Q: What is the target?

A: It is an OmpA family protein from Bacteroidota, possibly a single domain of it. Nothing here is measured at the bench: all structures and effects on binding are a model's predictions.

Q: Here is the target sequence: MAKRIFESGSAAILPASVPELKKALLTLKNNVNMGMEIRGHTDDVGTEKYNLALSEARAKAVYDYLVSGGIEPSRLSYTGMGETQPIADNNTPEGRKQNRRTEFKVIAN

And here is the starting binder, a nanobody of 114 residues: QVQLQESGGGLVQAGGSLRLSCAASGSNISNNAVGWYRQAPGKQREFVAISAGTTASYAGSVKGRFTISRDNAKNTVYLQMNSLEPEDTAVYYCNVHMDGDEYWGQGTQVTVSA

The two are predicted to dock like this:
Amino acid sequence: MAKRIFESGSAAILPASVPELKKALLTLKNNVNMGMEIRGHTDDVGTEKYNLALSEARAKAVYDYLVSGGIEPSRLSYTGMGETQPIADNNTPEGRKQNRRTEFKVIAN
Amino acid sequence: QVQLQESGGGLVQAGGSLRLSCAASGSNISNNAVGWYRQAPGKQREFVAISAGTTASYAGSVKGRFTISRDNAKNTVYLQMNSLEPEDTAVYYCNVHMDGDEYWGQGTQVTVSA
């Protein structure tokens, strides 16, 4: 699954993420019964409460992008995971960058 | 580097209101999550509220009484505190994450008298 990466502390969608979001949008349009959960994540810098809120905002930003592209809201959900699901080493700047992401999970197809 | 400065604290009677400001300089914080925390004497710093994207979250003890908001043109985040209680007495801090680091203000004292 392609991942959207974010700057530290930000939920703004980076321009580099737009091509993958357009692919997701096309996939959803071509598969009208498909539903998706969007999961947001952070690195481990900061408090759990900060990171939970930030991760939810990241997931919502992607959700809003897809809805604005024409996807019915009922086909989508979003969830913040905070810092609980790292995919890379939080002790390096490169690993933290990889953890600041959103992921798609297909929930109906 | 971003620098954060809190203001708006003071002494208020129970039931009163205050508005705290978190003014940022050195970097724009419009796209960053900004949190408010507080620390009473002898206690650990605790979460109060956070603004992230288009959403806001609150600690249960302040929900319905406190409201976080932003003025991006002034690079400032606010905490409106209504129906204040003596238990809200603390130093209040704002916090932002940027460039892989946490930044904190120096804090502003809020004292709520019975």

Where do they meet?

A: The site spans a target helix carrying K49, Y50, A53 and K60, and target loops around S8 and V45. Binder A33, I50 and H97 gather around target Y50, CDR1 hydrogen-bonds to target S8, G9 and S10, and framework Y37 and F47 meet target T47 and K49. Numbering is sequential along each chain, not an antibody scheme. Each candidate carries substitutions in the best binder so far, called the parent.

Q: Binder D99, in CDR3, only grazes target S8. What does D99I do?

A: It scores far below the parent, and the model cannot place it reliably. So faint a contact does not explain this; perhaps the aspartate supports the loop's shape.

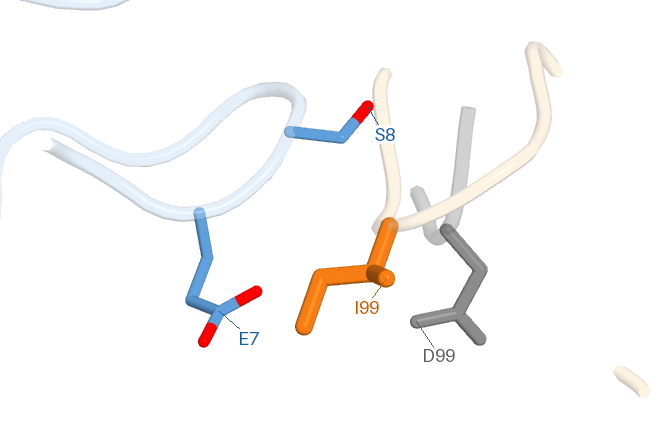
D99I overlaid on the parent's pose near target E7 and S8, with the old side chain gray, the new one orange and target residues blue. In every panel, a dashed line is a polar contact in that particular model; the text goes by what most predictions agree on, which may be fewer bonds.

Q: What about N31L with H97M? Binder N31 makes a backbone hydrogen bond to target S10 and touches A12. Binder H97 lies against target V45, G46 and Y50, hydrogen-bonding to V45 and Y50.

A: The pair is computed to be strongly unfavorable, with no dependable binding arrangement. Losing either polar side chain could be responsible.

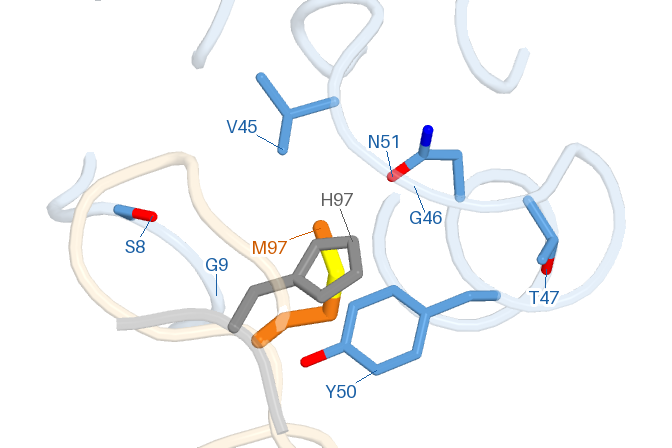
H97M overlaid on the parent's pose near target V45, G46 and Y50.

Q: How do N32I, G100Y and D101L fare together? Binder N32 hydrogen-bonds to the backbone of target S8 and touches G9. Binder G100 bonds through its backbone to target S8, which binder D101 brushes.

A: This candidate ranks higher and becomes the parent. I32 rests on target G9 and S10, Y100 keeps the backbone bond while packing against target S8 and R100, and L101 has no lasting contact. Binder W104 gains target T47, although hydrogen bonds from binder T54 to target K60 and binder H97 to target V45 disappear. Added packing plausibly outweighs those losses, but no single substitution can take the credit.

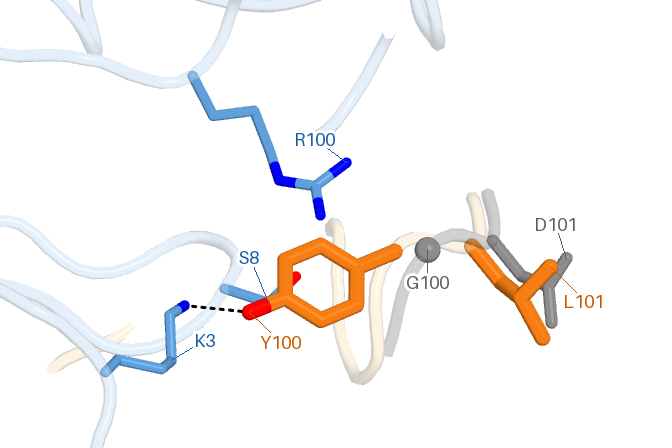
G100Y and D101L with target K3, S8 and R100.

Q: Binder E102, in CDR3, sits against target G46. What happens with E102W?

A: It is far inferior by the score, and no convincing complex emerges. The large indole may not fit so close to the target's backbone.

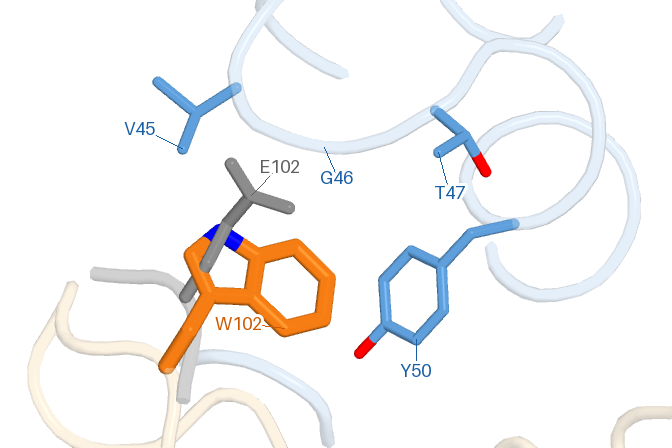
E102W with target V45, G46, T47 and Y50.

Q: Binder D99 now has a backbone hydrogen bond to target S8. How does D99R compare?

A: It ranks much lower, and its placement is uncertain. Since both isoleucine and arginine do poorly, aspartate's compact shape or negative charge may matter.

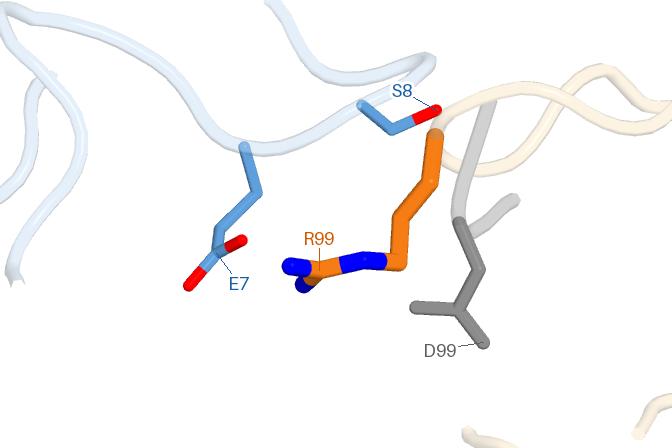
D99R overlaid on the parent's pose near target E7 and S8.

Q: And N31Q with Y100E? Binder N31 still meets target S10 and A12, while binder Y100 meets target S8 and R100.

A: The score is about level, so the parent stays. Both backbone bonds survive, but Q31 loses target A12. E100 forms salt bridges with target R96 and R100, yet approaches the like charge of target D43. Elsewhere, binder T54 regains its bond to target K60, while binder I32, A52 and D99 lose contacts. Gains and costs appear to cancel.

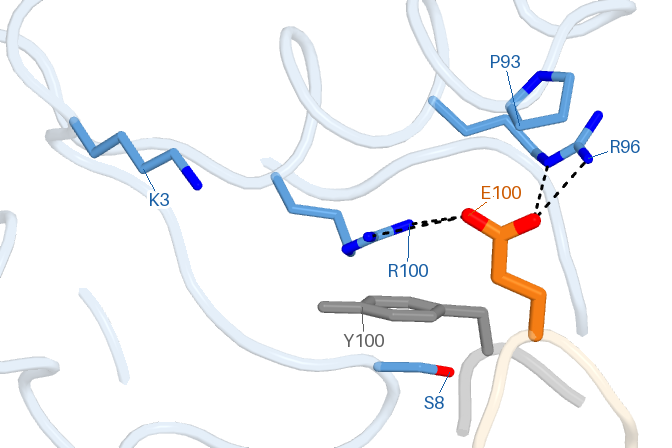
Y100E with target S8, R96 and R100.

Q: Binder G53, in CDR2, hardly reaches target A11 and A57. What does G53Y give?

A: It is predicted to destabilize the complex. Y53 packs against target A11, A57, K60, A61 and D64 and hydrogen-bonds to D64, but binder A52 loses target A53. Despite the added contacts, the ring may displace the loop, or the turn may need glycine's flexibility.

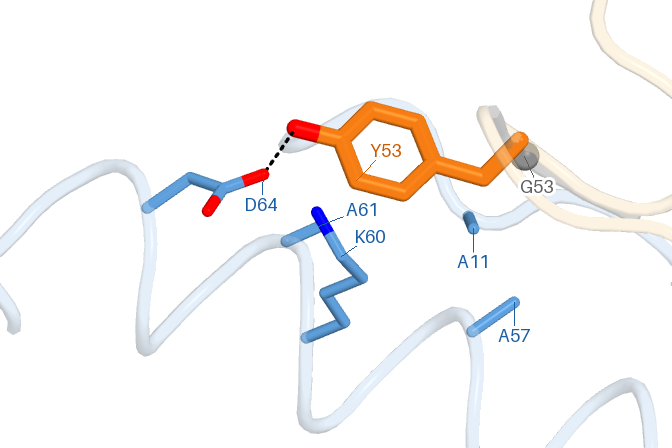
G53Y with target A11, A57, K60, A61 and D64.

Q: What of T55F, V96N and Y100N? Binder T55 leans on target K60, binder V96 skims target Y50, and binder Y100 contacts target S8 and R100.

A: Together they score far below the parent, without a trustworthy pose. Added bulk in CDR2, new polarity at 96 and the lost aromatic ring are all possible causes.

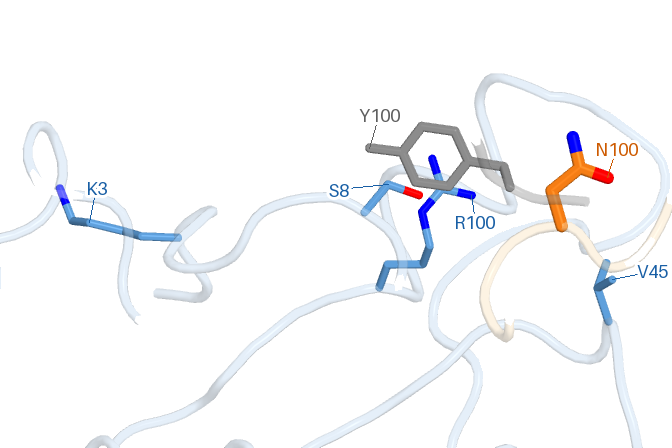
Y100N with target K3, S8, V45 and R100.

Q: And T55S alone, at that contact with target K60?

A: Its rank is essentially unchanged, and it is not carried forward. Serine scarcely reaches target K60, suggesting that threonine's packing there contributes little.

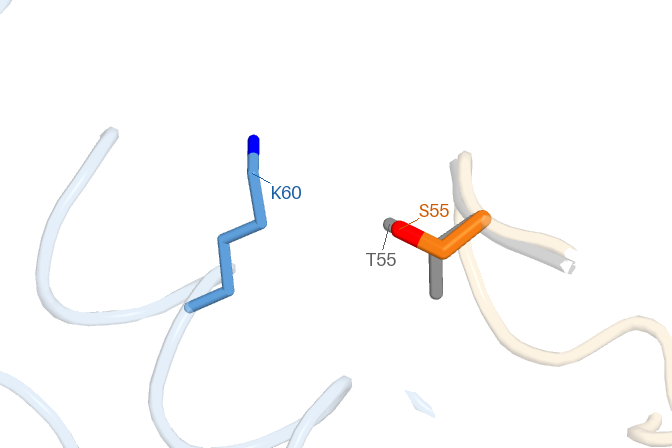
T55S with target K60.

Q: How about I32V, G35E and I50V? Binder I32 touches target G9 and S10, binder G35 grazes target Y50, and binder I50 lies against target Y50 and A53.

A: The combination is computed to be highly unfavorable and yields no reliable contacts. The valines may remove useful packing, or glutamate may push charge into a tight space.

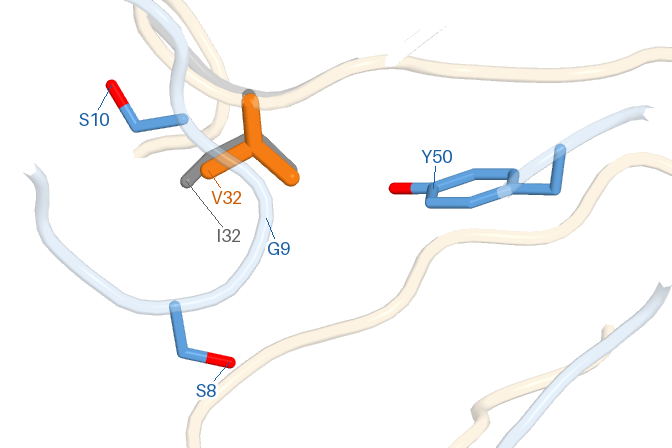
I32V overlaid on the parent's pose near target S8, G9, S10 and Y50.

Q: Binder H97 now packs against target Y50 and bonds to it through the backbone. What does H97L do?

A: It is predicted to stabilize the complex and becomes the parent. L97 keeps both interactions and adds packing with target V45, while binder T54 recovers its bond to target K60. Histidine had already lost its bond to target V45, so a nonpolar side chain probably suits this spot between valine and an aromatic ring better.

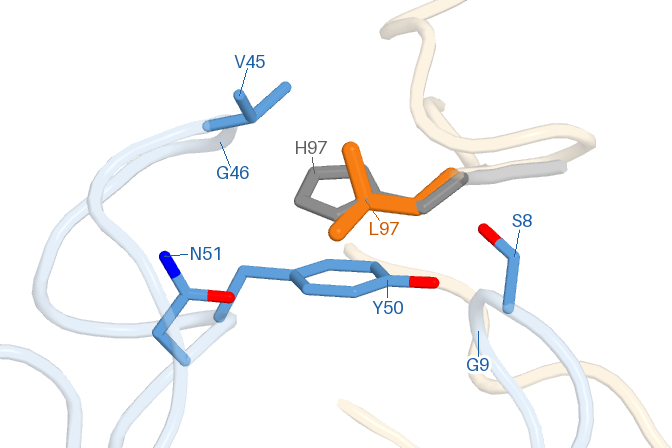
H97L with target V45, G46, Y50 and N51.

Q: With binder L97 against target V45 and Y50, and binder V96 just brushing that tyrosine, what follows from V96T and L97P?

A: The candidate ranks far lower and cannot be placed with confidence. Proline may distort the backbone that bonds to target Y50, though V96T could contribute.

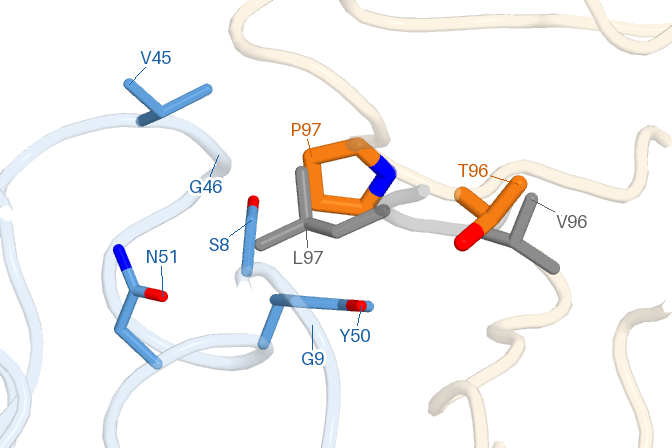
L97P and V96T with target V45, G46, Y50 and N51.

Q: What about L97F alone, beside the same target V45 and Y50?

A: By the score it is greatly inferior, with no settled pose. Phenylalanine is also hydrophobic, so size and shape probably matter here too.

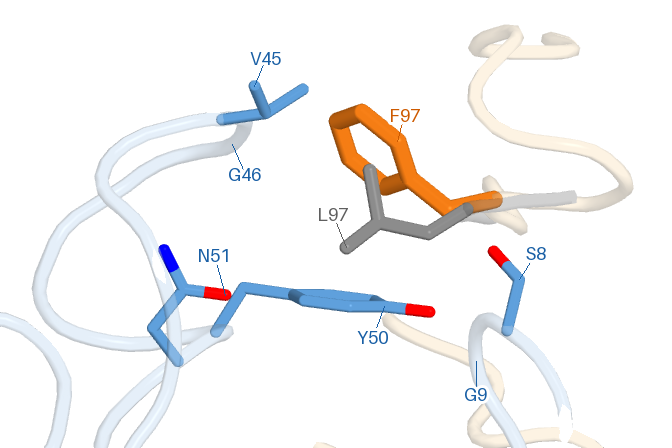
L97F with target V45, G46, Y50 and N51.

Q: In CDR2, binder T55 touches target K60, and binder A56 has no persistent contact. How do T55I and A56I fare?

A: They score above the parent, and both are carried forward. I55 packs against target E56 and A57, I56 still has no steady partner, and binder N95 gains target Y50. A larger nonpolar side chain at 55 may fit the helix better, but an indirect effect of I56 cannot be excluded.

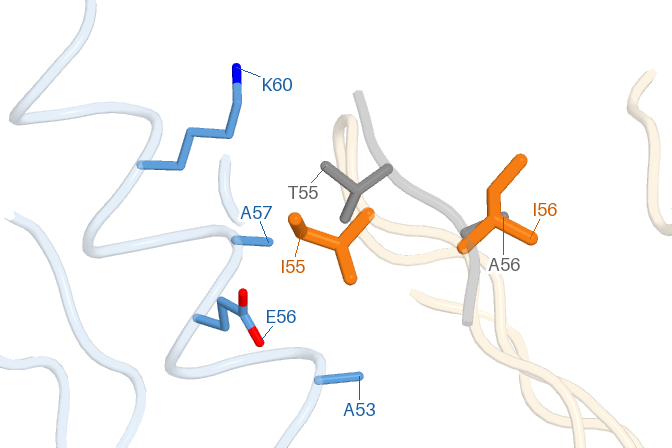
T55I and A56I with target A53, E56, A57 and K60.

Q: In this parent, binder T54 makes only glancing contact with target K60. What does T54V do?

A: It is computed to be very unfavorable. V54 packs against target K60, but binder N95 loses target Y50, and binder Y100 loses a hydrogen bond to target R4. Valine resembles threonine in shape, so the hydroxyl seems important, perhaps as a polar neighbor for the lysine. The local contact does not explain the distant losses.

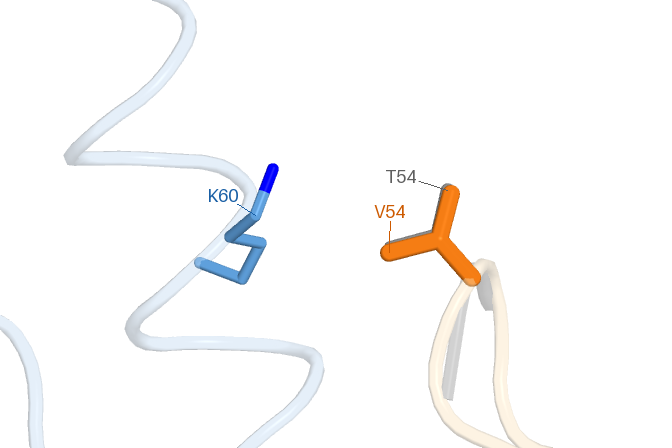
T54V with target K60.

Q: Binder M98, in CDR3, lightly touches target S8. And M98F?

A: It scores about the same, leaving the parent in place. F98 is just as peripheral, which may be why the ring is tolerated, although binder N95 loses target Y50.

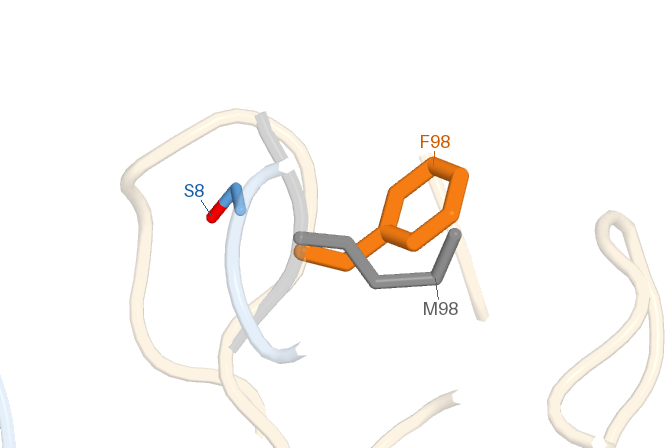
M98F with target S8.

Q: What about I50V, L97S and D99N? Binder I50 contacts target Y50 and A53, binder L97 contacts target V45 and Y50, and binder D99 has its backbone bond to target S8.

A: This candidate ranks far below the parent, with no credible pose. Shrinking the side chains around target Y50 may remove support, and losing the aspartate may also hurt; the effects are not separable.

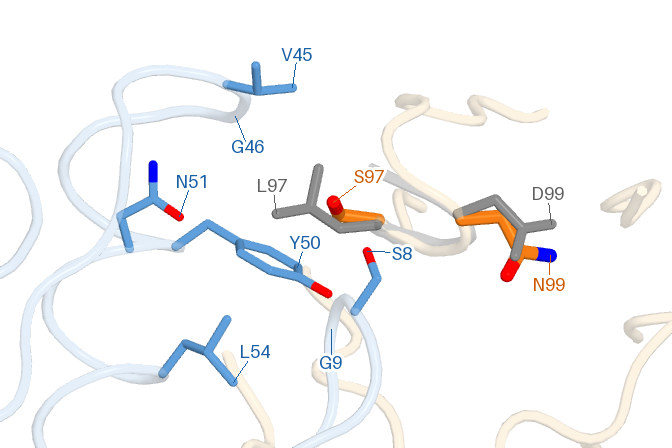
L97S and D99N overlaid on the parent's pose near target S8, V45 and Y50.

Q: And L97P with Y100I? Binder L97 meets target V45 and Y50, while binder Y100 hydrogen-bonds to target R4 and S8 and packs against S8 and R100.

A: The pair is predicted to destabilize the complex severely, and its contacts are unresolved. Both candidates with proline at 97 do poorly, which suggests backbone strain, but neither isolates it.

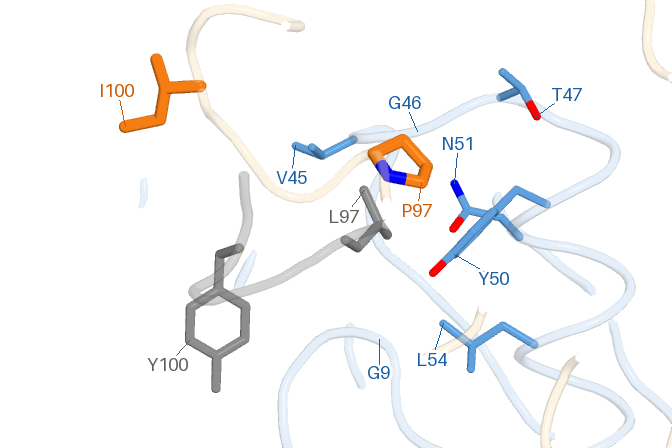
L97P and Y100I overlaid on the parent's pose near target G9, V45 and Y50.

Q: Which design ranks highest overall?

A: The one carrying N32I, T55I, A56I, H97L, G100Y and D101L. It scores far above the start, with a confidently predicted interface.

Its sequence is: QVQLQESGGGLVQAGGSLRLSCAASGSNISNIAVGWYRQAPGKQREFVAISAGTIISYAGSVKGRFTISRDNAKNTVYLQMNSLEPEDTAVYYCNVLMDYLEYWGQGTQVTVSA

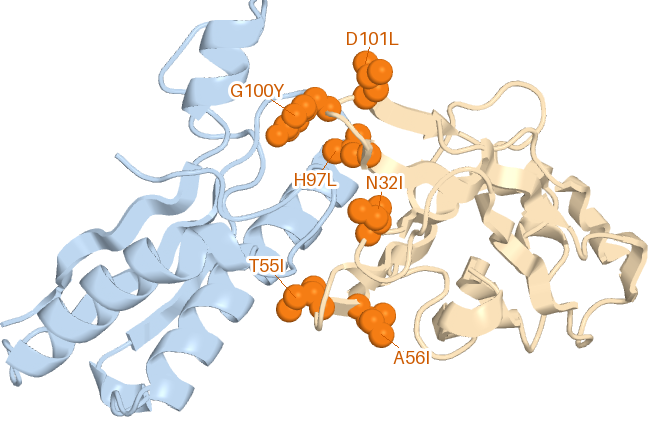
The final complex, with the target pale blue, the binder pale orange and side chains that differ from the start as orange spheres.

Q: What does this target want from a binder?

A: The predictions favor a close fit around target Y50, supplied by binder A33, I50, N95 and L97. Leucine at 97 is the only gain traced to a single substitution. Binder N31, A33, D99 and Y100 hold the target loop from S8 to S10 through backbone hydrogen bonds, while binder Y37, F47, E102 and W104 cover target G46, T47 and K49.

They also favor isoleucine at binder 32 and 55 and a tyrosine at 100 that reaches the target's arginines, though each arrives with other substitutions. They favor keeping flexible G53, polar T54 and acidic D99 in the binder, however slight their packing looks, and avoiding bulky rings at 53, 97 and 102 and probably proline at 97. Extra contacts or salt bridges do not ensure better predicted binding when existing contacts are lost along the way.